Substitutions in a nanobody against the methyltransferase RlmI

The starting design is a nanobody of 116 residues, modelled against a segment of the bacterial 23S rRNA (cytosine(1962)-C(5))-methyltransferase RlmI. Every structure and binding effect here is computed, and none is measured.

Target sequence: MQVTLARTIEVKQAWMAKDEAVIYFGYQNHKSLFQKLLREFKEHKDFKDGYRLVTSNLPIINIKLFDEFLVWRTSNKYKR

Starting nanobody: EVQLVESGGGLVQAGGSLRLFCAASGFSVGYYIMAWLRQAPGKRREWVALIGRTGYTKYADSVKDRFTISRDNAKNTVSLQMNSLKPEDTAIYFCARLNPPGDDLWGQGTQVTVSS

Predicted structure:
Amino acid sequence: MQVTLARTIEVKQAWMAKDEAVIYFGYQNHKSLFQKLLREFKEHKDFKDGYRLVTSNLPIINIKLFDEFLVWRTSNKYKR
Amino acid sequence: EVQLVESGGGLVQAGGSLRLFCAASGFSVGYYIMAWLRQAPGKRREWVALIGRTGYTKYADSVKDRFTISRDNAKNTVSLQMNSLKPEDTAIYFCARLNPPGDDLWGQGTQVTVSS
Repeated sequence: MQVTLARTIEVKQAWMAKDEAVIYFGYQNHKSLFQKLLREFKEHKDFKDGYRLVTSNLPIINIKLFDEFLVWRTSNKYKR
Repeated sequence: EVQLVESGGGLVQAGGSLRLFCAASGFSVGYYIMAWLRQAPGKRREWVALIGRTGYTKYADSVKDRFTISRDNAKNTVSLQMNSLKPEDTAIYFCARLNPPGDDLWGQGTQVTVSS
């Protein structure tokens, strides 16, 4: 009996390795900026749970939370 | 060359609806934070709606539950559905790409006028 269909994985809990996230969010030509944004993300009281170390060399990022962080940051920066 | 072109503005009575379109060229809208902003006469430009890479949306309090931002990656467009329009929604509406910071791209804007 296969039970994989009964397990629904919600998109907002999807996690991505940091190096994949750089490409996914379009920062491959802005890696220094991505590292700055990641530091802000993991230190932010509302978003820090979206950053985890699986091992010392494998940070993973919750893609929904990081997207929300970027949108939140943009709303505060681009109030024109 | 990268470009954003807004369309769909016009004159509409209060309580009515209007749908704005933003056509992008030179880049894919699905990879960026895209936004609608507006500027009324004598006022500062303000963001109205934002859509992120995963489809996460954020709205200004003044338009929440009345406006809906959406994205069509196949047509490379961003839309703003505006319902229950009020005279205070009268403004020039701009489509923008706001990611990464410092590389803002703006359209020329489209006028929306809501009469009482």

Numbering runs sequentially along each chain, not by an antibody scheme. The nanobody sits along a target helix spanning Ile63 to Lys79. Its Ile33 in CDR1, framework Trp47, and Leu50 and Lys58 in CDR2 cover the stretch around target Val71 and Ser75. Further CDR2 residues meet target Tyr24, Phe25 and Asp67, while CDR3 reaches Tyr27, His30 and Tyr78. Each variant is built on the baseline, the best design so far. Substituted residues always belong to the nanobody, and the partners they touch belong to the target.

The first variant is p.Tyr32Arg + p.Pro100Glu. Tyr32 in CDR1 has no steady partner, and Pro100 in CDR3 rests on target Tyr27 and His30. In this model, the pair appears to improve binding, and it becomes the baseline. Arg32 still has no steady partner, but Glu100 touches Leu33 and forms a salt bridge with Arg73, while nanobody Pro101 takes over the His30 contact. The new charge pair is a plausible cause, though it is not tested alone.

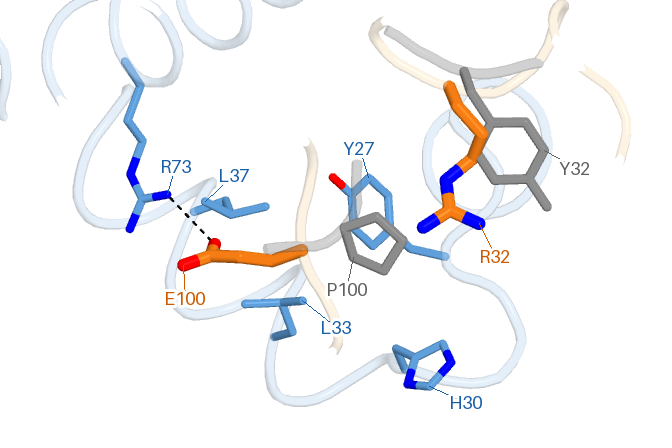
Close-up of p.Tyr32Arg + p.Pro100Glu near target Tyr27, His30, Leu33 and Arg73, with old side chains gray, new ones orange and target residues blue. Throughout, dashed lines are the polar contacts of just the one model drawn; the text follows the consensus of the predictions, so the two can differ.

In p.Gly52Ala + p.Pro101Ala, the CDR2 glycine only grazes target Asp67 and Val71, while the proline lies against Tyr27, His30 and Leu33. Afterwards, the nanobody is predicted to hold on far more loosely than the baseline. No reliable pose emerges. Position 52 may lack room for a methyl group, or CDR3 may need the proline's rigidity.

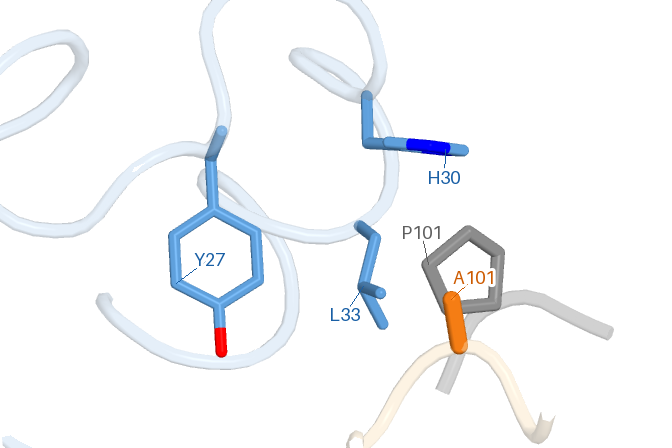
Position 101 in p.Pro101Ala, with target Tyr27, His30 and Leu33.

Both sites of p.Thr54Leu + p.Tyr56Ser are in CDR2. Thr54 touches target Tyr24 and hydrogen-bonds to Asp67 through side chain and backbone, while Tyr56 covers Glu68 and Val71. Weaker binding is computed. Leu54 adds Phe25 and Ile63 but cannot make the side-chain bond, and Ser56 bonds to Asp67 but leaves Val71. The gains apparently do not repay the losses.

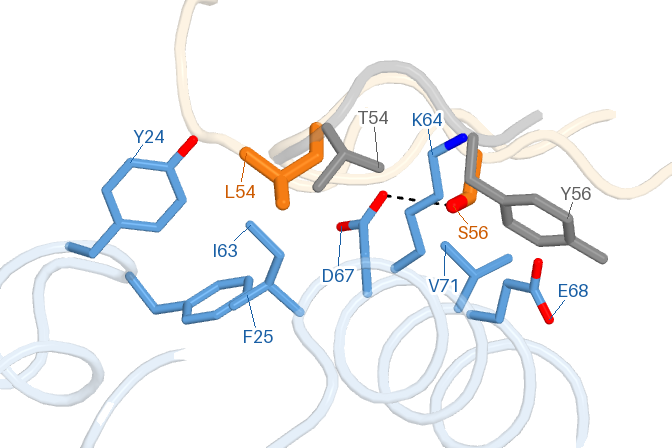
Close-up of p.Thr54Leu + p.Tyr56Ser beside target Tyr24, Ile63, Asp67 and Val71.

The variant p.Tyr31Met + p.Tyr56Ser replaces that same tyrosine and one in CDR1 that brushes target Ile23 through Gly26. Against the baseline, it is predicted to be a much poorer binder. Met31 finds no steady partner, and Ser56 again trades Val71 for bonds to Asp67. Tyr31 may matter more than its light contact suggests.

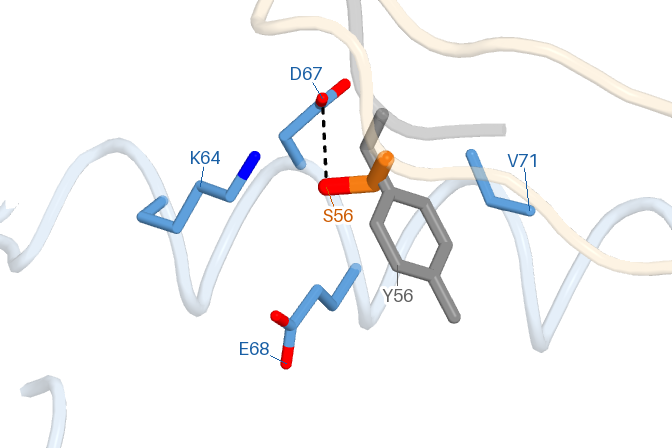
Position 56 in p.Tyr56Ser, with target Asp67, Glu68 and Val71.

Next comes p.Tyr31Lys + p.Leu50Phe + p.Arg53Trp. Besides the lightly engaged Tyr31, it alters Leu50, on target Val71 and Ser75, and Arg53, which lies on Tyr24 and Phe25 and bonds to the Tyr24 backbone. In this model, binding appears much worse. The complex has no dependable arrangement, possibly because two bulky rings crowd CDR2.

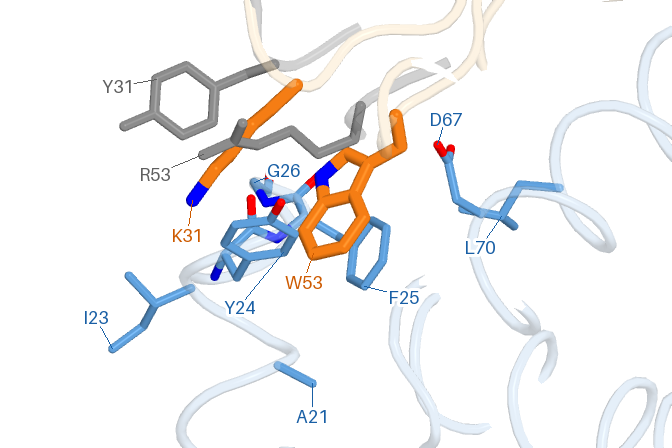
Substitutions p.Tyr31Lys + p.Arg53Trp laid onto the baseline pose near target Tyr24, Phe25 and Gly26.

The variant p.Gly52Asp + p.Thr54Ile + p.Asp104Leu changes two residues beside target Asp67, plus a CDR3 aspartate that pairs with Lys77 and hydrogen-bonds to Tyr78. The predicted hold is far looser, and the pose is uncertain. An acid near Asp67 could be repelled, and leucine cannot reproduce the polar bonds of Asp104.

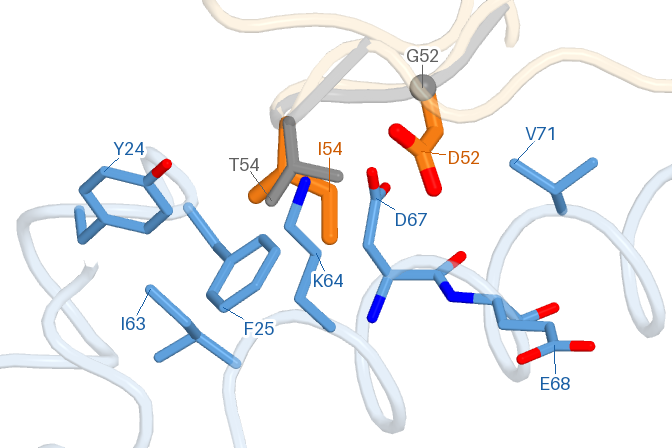
Substitutions p.Gly52Asp + p.Thr54Ile laid onto the baseline pose near target Tyr24, Asp67 and Val71.

In p.Leu50Thr + p.Thr54Ser, the residues on target Val71 and Ser75 and on Tyr24 and Asp67 both shrink. Much weaker binding is computed. Thr50 bonds to Thr74 but leaves Ser75, and Ser54 keeps its Asp67 bonds but loses the packing. Nanobody Trp47 loses its bond to Ser75, and Glu100 its salt bridge, suggesting that reduced bulk unsettles the wider interface.

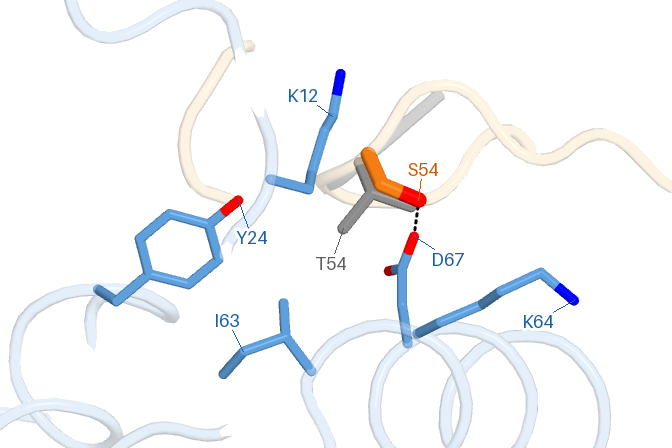
Position 54 in p.Thr54Ser, with target Tyr24, Ile63 and Asp67.

The pair p.Arg53Phe + p.Thr54Arg alters the neighbours facing target Tyr24, Phe25 and Asp67. It is predicted to make a far poorer binder. Phe53 keeps the packing but drops the bond to the Tyr24 backbone. Arg54 bonds to Tyr24 and reaches Ile63, yet forms no salt bridge with Asp67. With so much contact retained, the size of the loss is hard to explain.

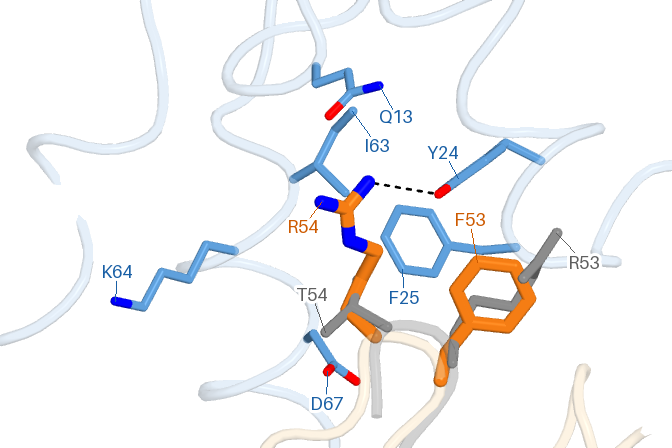
Close-up of p.Arg53Phe + p.Thr54Arg beside target Tyr24, Phe25, Ile63 and Asp67.

With p.Tyr56Val + p.Asp104Trp, the ring over target Glu68 and Val71 and the acid bound to Lys77 and Tyr78 are replaced. In this model, the nanobody appears to bind much worse. Val56 touches Lys64, Asp67 and Glu68 but misses Val71, and Trp104 touches only Thr74. Greasy bulk seems a poor exchange for the salt bridge.

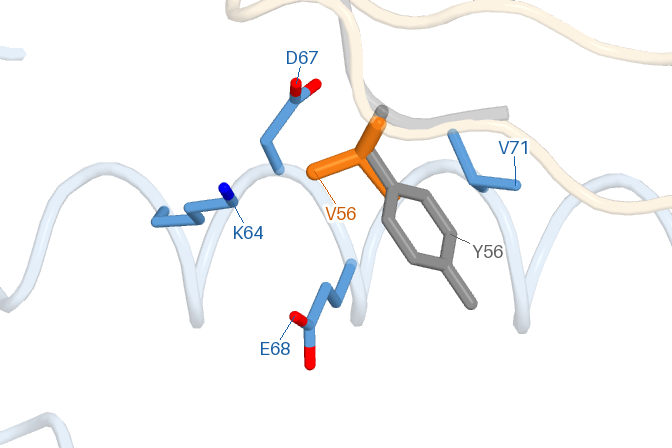
Position 56 in p.Tyr56Val, with target Lys64, Asp67, Glu68 and Val71.

The variant p.Arg53Gln + p.Tyr56Ser changes the residues on target Tyr24 and Phe25 and on Glu68 and Val71. Its predicted hold is looser than the baseline's. Gln53 reproduces the arginine's contacts, while Ser56 bonds to Asp67 and gives up Val71. The missing ring may be responsible, as may the loss of positive charge near Asp67.

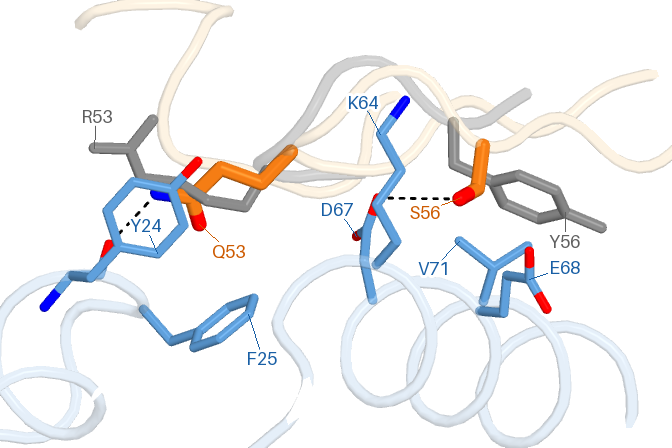
Close-up of p.Arg53Gln + p.Tyr56Ser beside target Tyr24, Phe25, Asp67 and Val71.

In p.Leu50Thr + p.Arg53Asp + p.Tyr56Gln, two residues covering target Val71 change along with the arginine on Tyr24 and Phe25. Computed binding is far weaker. No trustworthy pose is found. Stripping cover from Val71 while placing an acid near Asp67 probably suits neither patch.

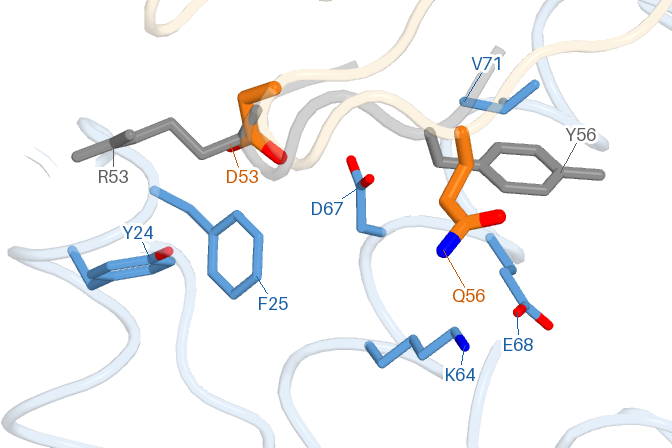
Close-up of p.Arg53Asp + p.Tyr56Gln beside target Tyr24, Phe25, Asp67 and Glu68.

The pair p.Ile33Val + p.Leu98Asp alters a CDR1 residue on target Leu70, Val71 and Thr74 and a CDR3 residue on Thr74 and Tyr78. It is predicted to give a better binder and becomes the baseline. Val33 keeps Leu70 and Val71, while Asp98 hydrogen-bonds to Thr74 and forms a salt bridge with Lys77. Nanobody Tyr31 and Arg32 also settle against Gly26. Another matched charge may help, though the valine could contribute.

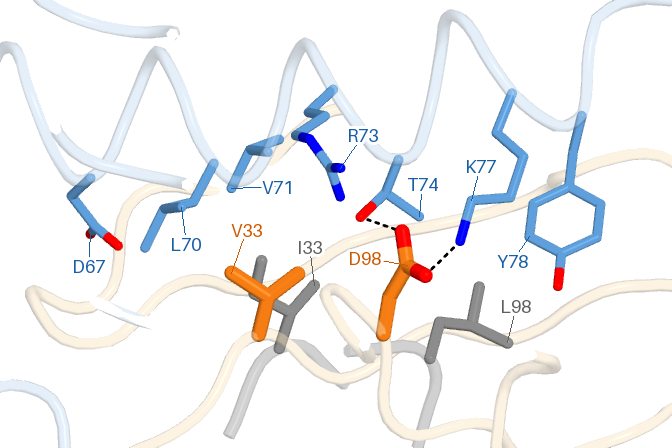
Close-up of p.Ile33Val + p.Leu98Asp beside target Leu70, Val71, Thr74 and Lys77.

The variant p.Arg32Val + p.Thr54Pro + p.Asp104Gly replaces residues now bonded to target Tyr27, to Asp67, and to Lys77 and Tyr78, respectively. In this model, binding appears far worse, with no convincing pose. All three lose polar side chains, and proline also lacks the backbone amide hydrogen that Asp67 probably accepts.

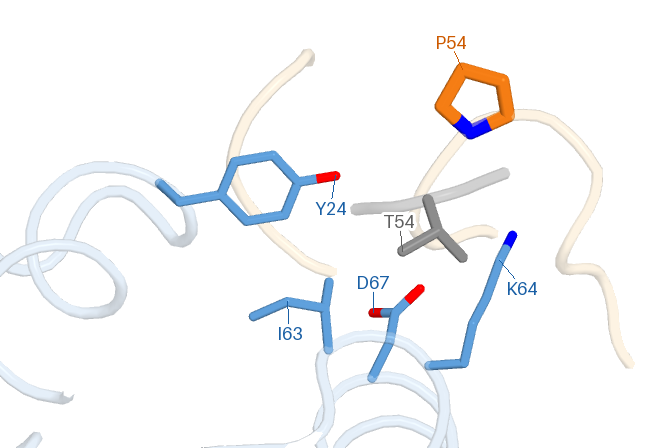
Substitution p.Thr54Pro laid onto the baseline pose near target Tyr24, Ile63 and Asp67.

In p.Arg53Tyr + p.Thr54Pro + p.Asp98Asn, the old residues bond to target Tyr24, to Asp67, and to Thr74 and Lys77. The nanobody is expected to hold on far more loosely. Its placement is unresolved. Proline may again disrupt the Asp67 bonds, and neutral asparagine cannot form a salt bridge.

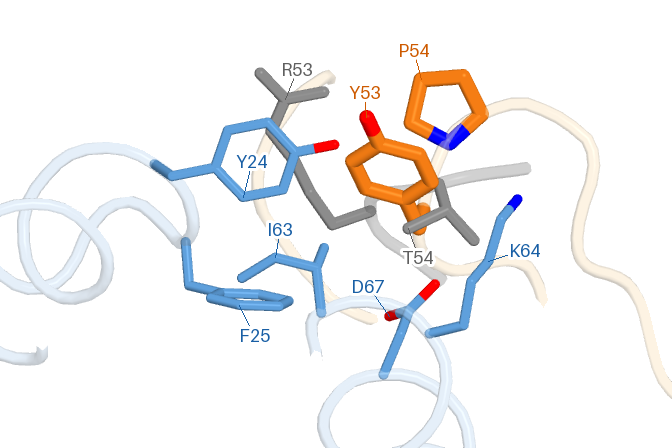
Substitutions p.Arg53Tyr + p.Thr54Pro laid onto the baseline pose near target Tyr24, Phe25 and Asp67.

The pair p.Tyr31Asn + p.Asp104Tyr changes the ring on target Gly26 and the acid on Lys77 and Tyr78. Much weaker binding is computed. Asn31 only skims Tyr24 through Gly26, and Tyr104 bonds to Tyr78 but loses Lys77. Keeping the hydrogen bond without the charge appears insufficient, although the lost Tyr31 ring may share the blame.

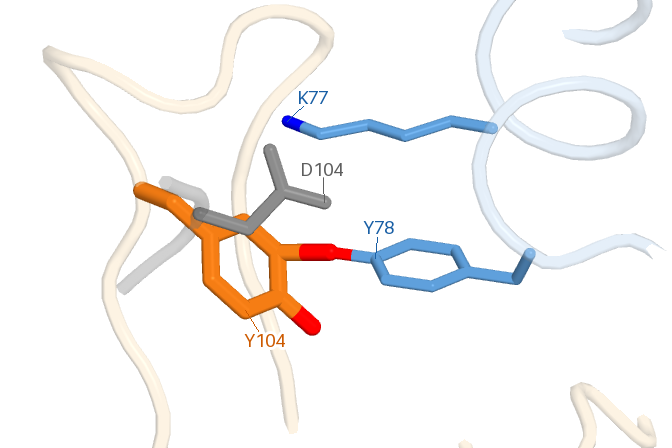
Position 104 in p.Asp104Tyr, with target Lys77 and Tyr78.

With p.Val33Ile + p.Asp104Thr, isoleucine returns to the site on target Leu70 and Val71, and the acid on Lys77 and Tyr78 changes again. The prediction is a poorer binder. Ile33 regains Thr74, but Thr104 merely rests on Tyr78, and nanobody Tyr31 and Arg32 leave Gly26. The lost salt bridge is a likely cost.

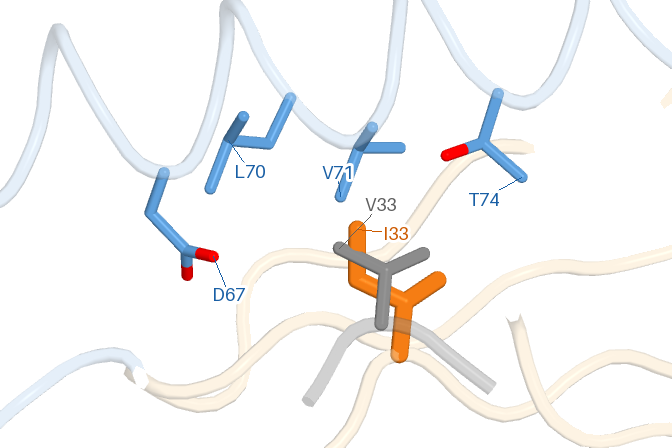
Position 33 in p.Val33Ile, with target Leu70, Val71 and Thr74.

The pair p.Thr54Leu + p.Tyr56Ser now recurs on the newer baseline, where Thr54 touches only target Asp67 and Tyr56 still covers Glu68 and Val71. In this model, binding appears essentially unchanged, and the baseline stays. Leu54 adds Tyr24 and Ile63, while Ser56 bonds to Lys64 and Asp67. These gains may now offset leaving Val71, a reminder that the same substitutions can fare differently in another background.

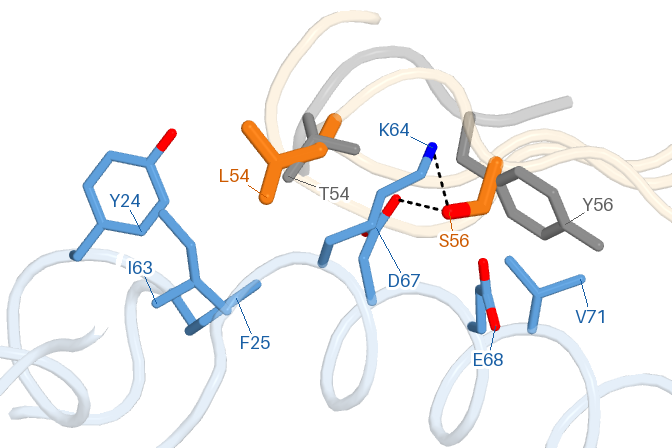
Close-up of p.Thr54Leu + p.Tyr56Ser beside target Tyr24, Ile63, Lys64 and Asp67.

In p.Val29Ser + p.Thr54His + p.Asn99Ser, Val29 of CDR1 has no steady partner and Thr54 bonds to target Asp67. Asn99 of CDR3 touches target Leu37 and bonds to Arg73 and the Leu70 backbone. The predicted hold is tighter, and this variant becomes the baseline. Neither serine has a steady partner, but His54 bonds to Tyr24, lies against Ile63, Lys64 and Asp67, and keeps the backbone bond to Asp67. A compact polar ring may suit this mixed patch, though the serines could help indirectly.

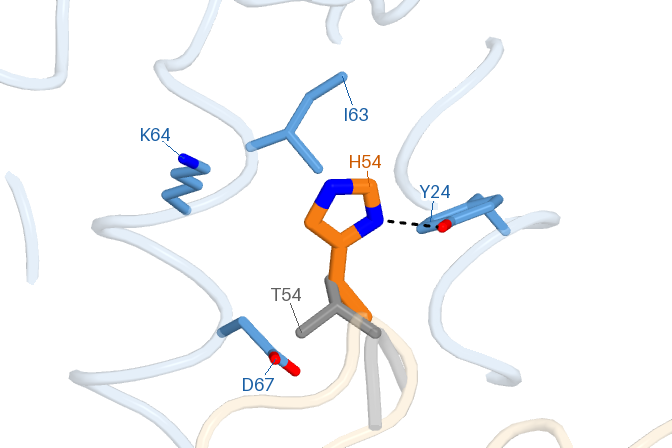
Position 54 in p.Thr54His, with target Tyr24, Ile63, Lys64 and Asp67.

The variant p.Val33Ser + p.Gly52Asn changes the valine, now on target Leu70, Val71 and Thr74, and the glycine skirting Asp67 and Val71. Computed binding is far weaker, and no reliable pose results. Serine offers little hydrophobic cover, and a side chain at position 52 may again be unwelcome.

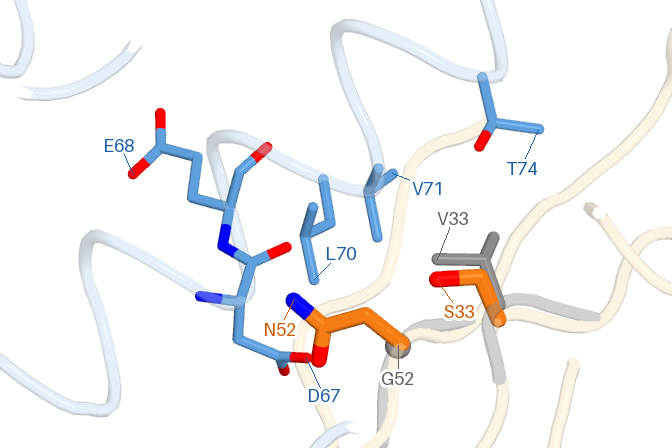
Substitutions p.Val33Ser + p.Gly52Asn laid onto the baseline pose near target Asp67, Leu70, Val71 and Thr74.

The best design carries p.Val29Ser + p.Tyr32Arg + p.Ile33Val + p.Thr54His + p.Leu98Asp + p.Asn99Ser + p.Pro100Glu. It is predicted to bind far better than the start, with a confidently modelled interface.

Final nanobody: EVQLVESGGGLVQAGGSLRLFCAASGFSSGYRVMAWLRQAPGKRREWVALIGRHGYTKYADSVKDRFTISRDNAKNTVSLQMNSLKPEDTAIYFCARDSEPGDDLWGQGTQVTVSS

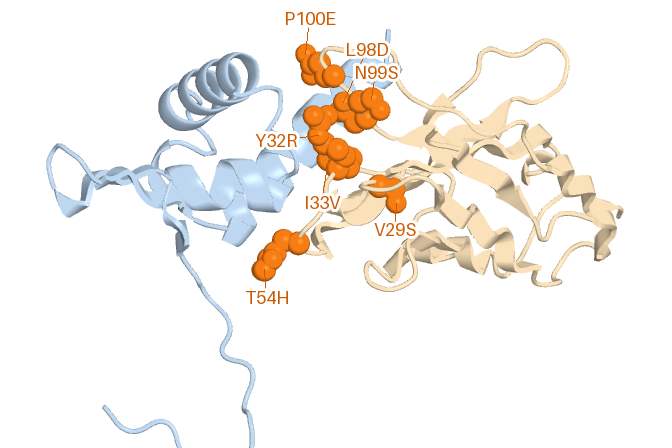
The whole final complex, with the target pale blue, the nanobody pale orange and side chains that differ from the start as orange spheres.

The predictions favor a hydrophobic centre flanked by matched polar groups. Nanobody Val33, Trp47, Leu50 and Tyr56 cover the target helix around Leu70, Val71, Ser75 and Tyr78. In CDR3, acids at 98 and 104 pair with target Lys77, an acid at 100 pairs with Arg73, and Pro101 rests on His30 and Leu33. CDR2 does best with Arg53 on target Tyr24 and Phe25, a histidine at 54, and backbone groups free to bond to Asp67. In CDR1, Tyr31 and Arg32 lie against the target loop at Gly26 and Tyr27.

The predictions disfavor any tested side chain at nanobody position 52, proline at 54, loss of the acid at 104, and replacement of Tyr31, Leu50 or Arg53. Shrinking Tyr56 at best breaks even. Because every variant combines substitutions, these preferences are inferences from recurring patterns rather than isolated effects.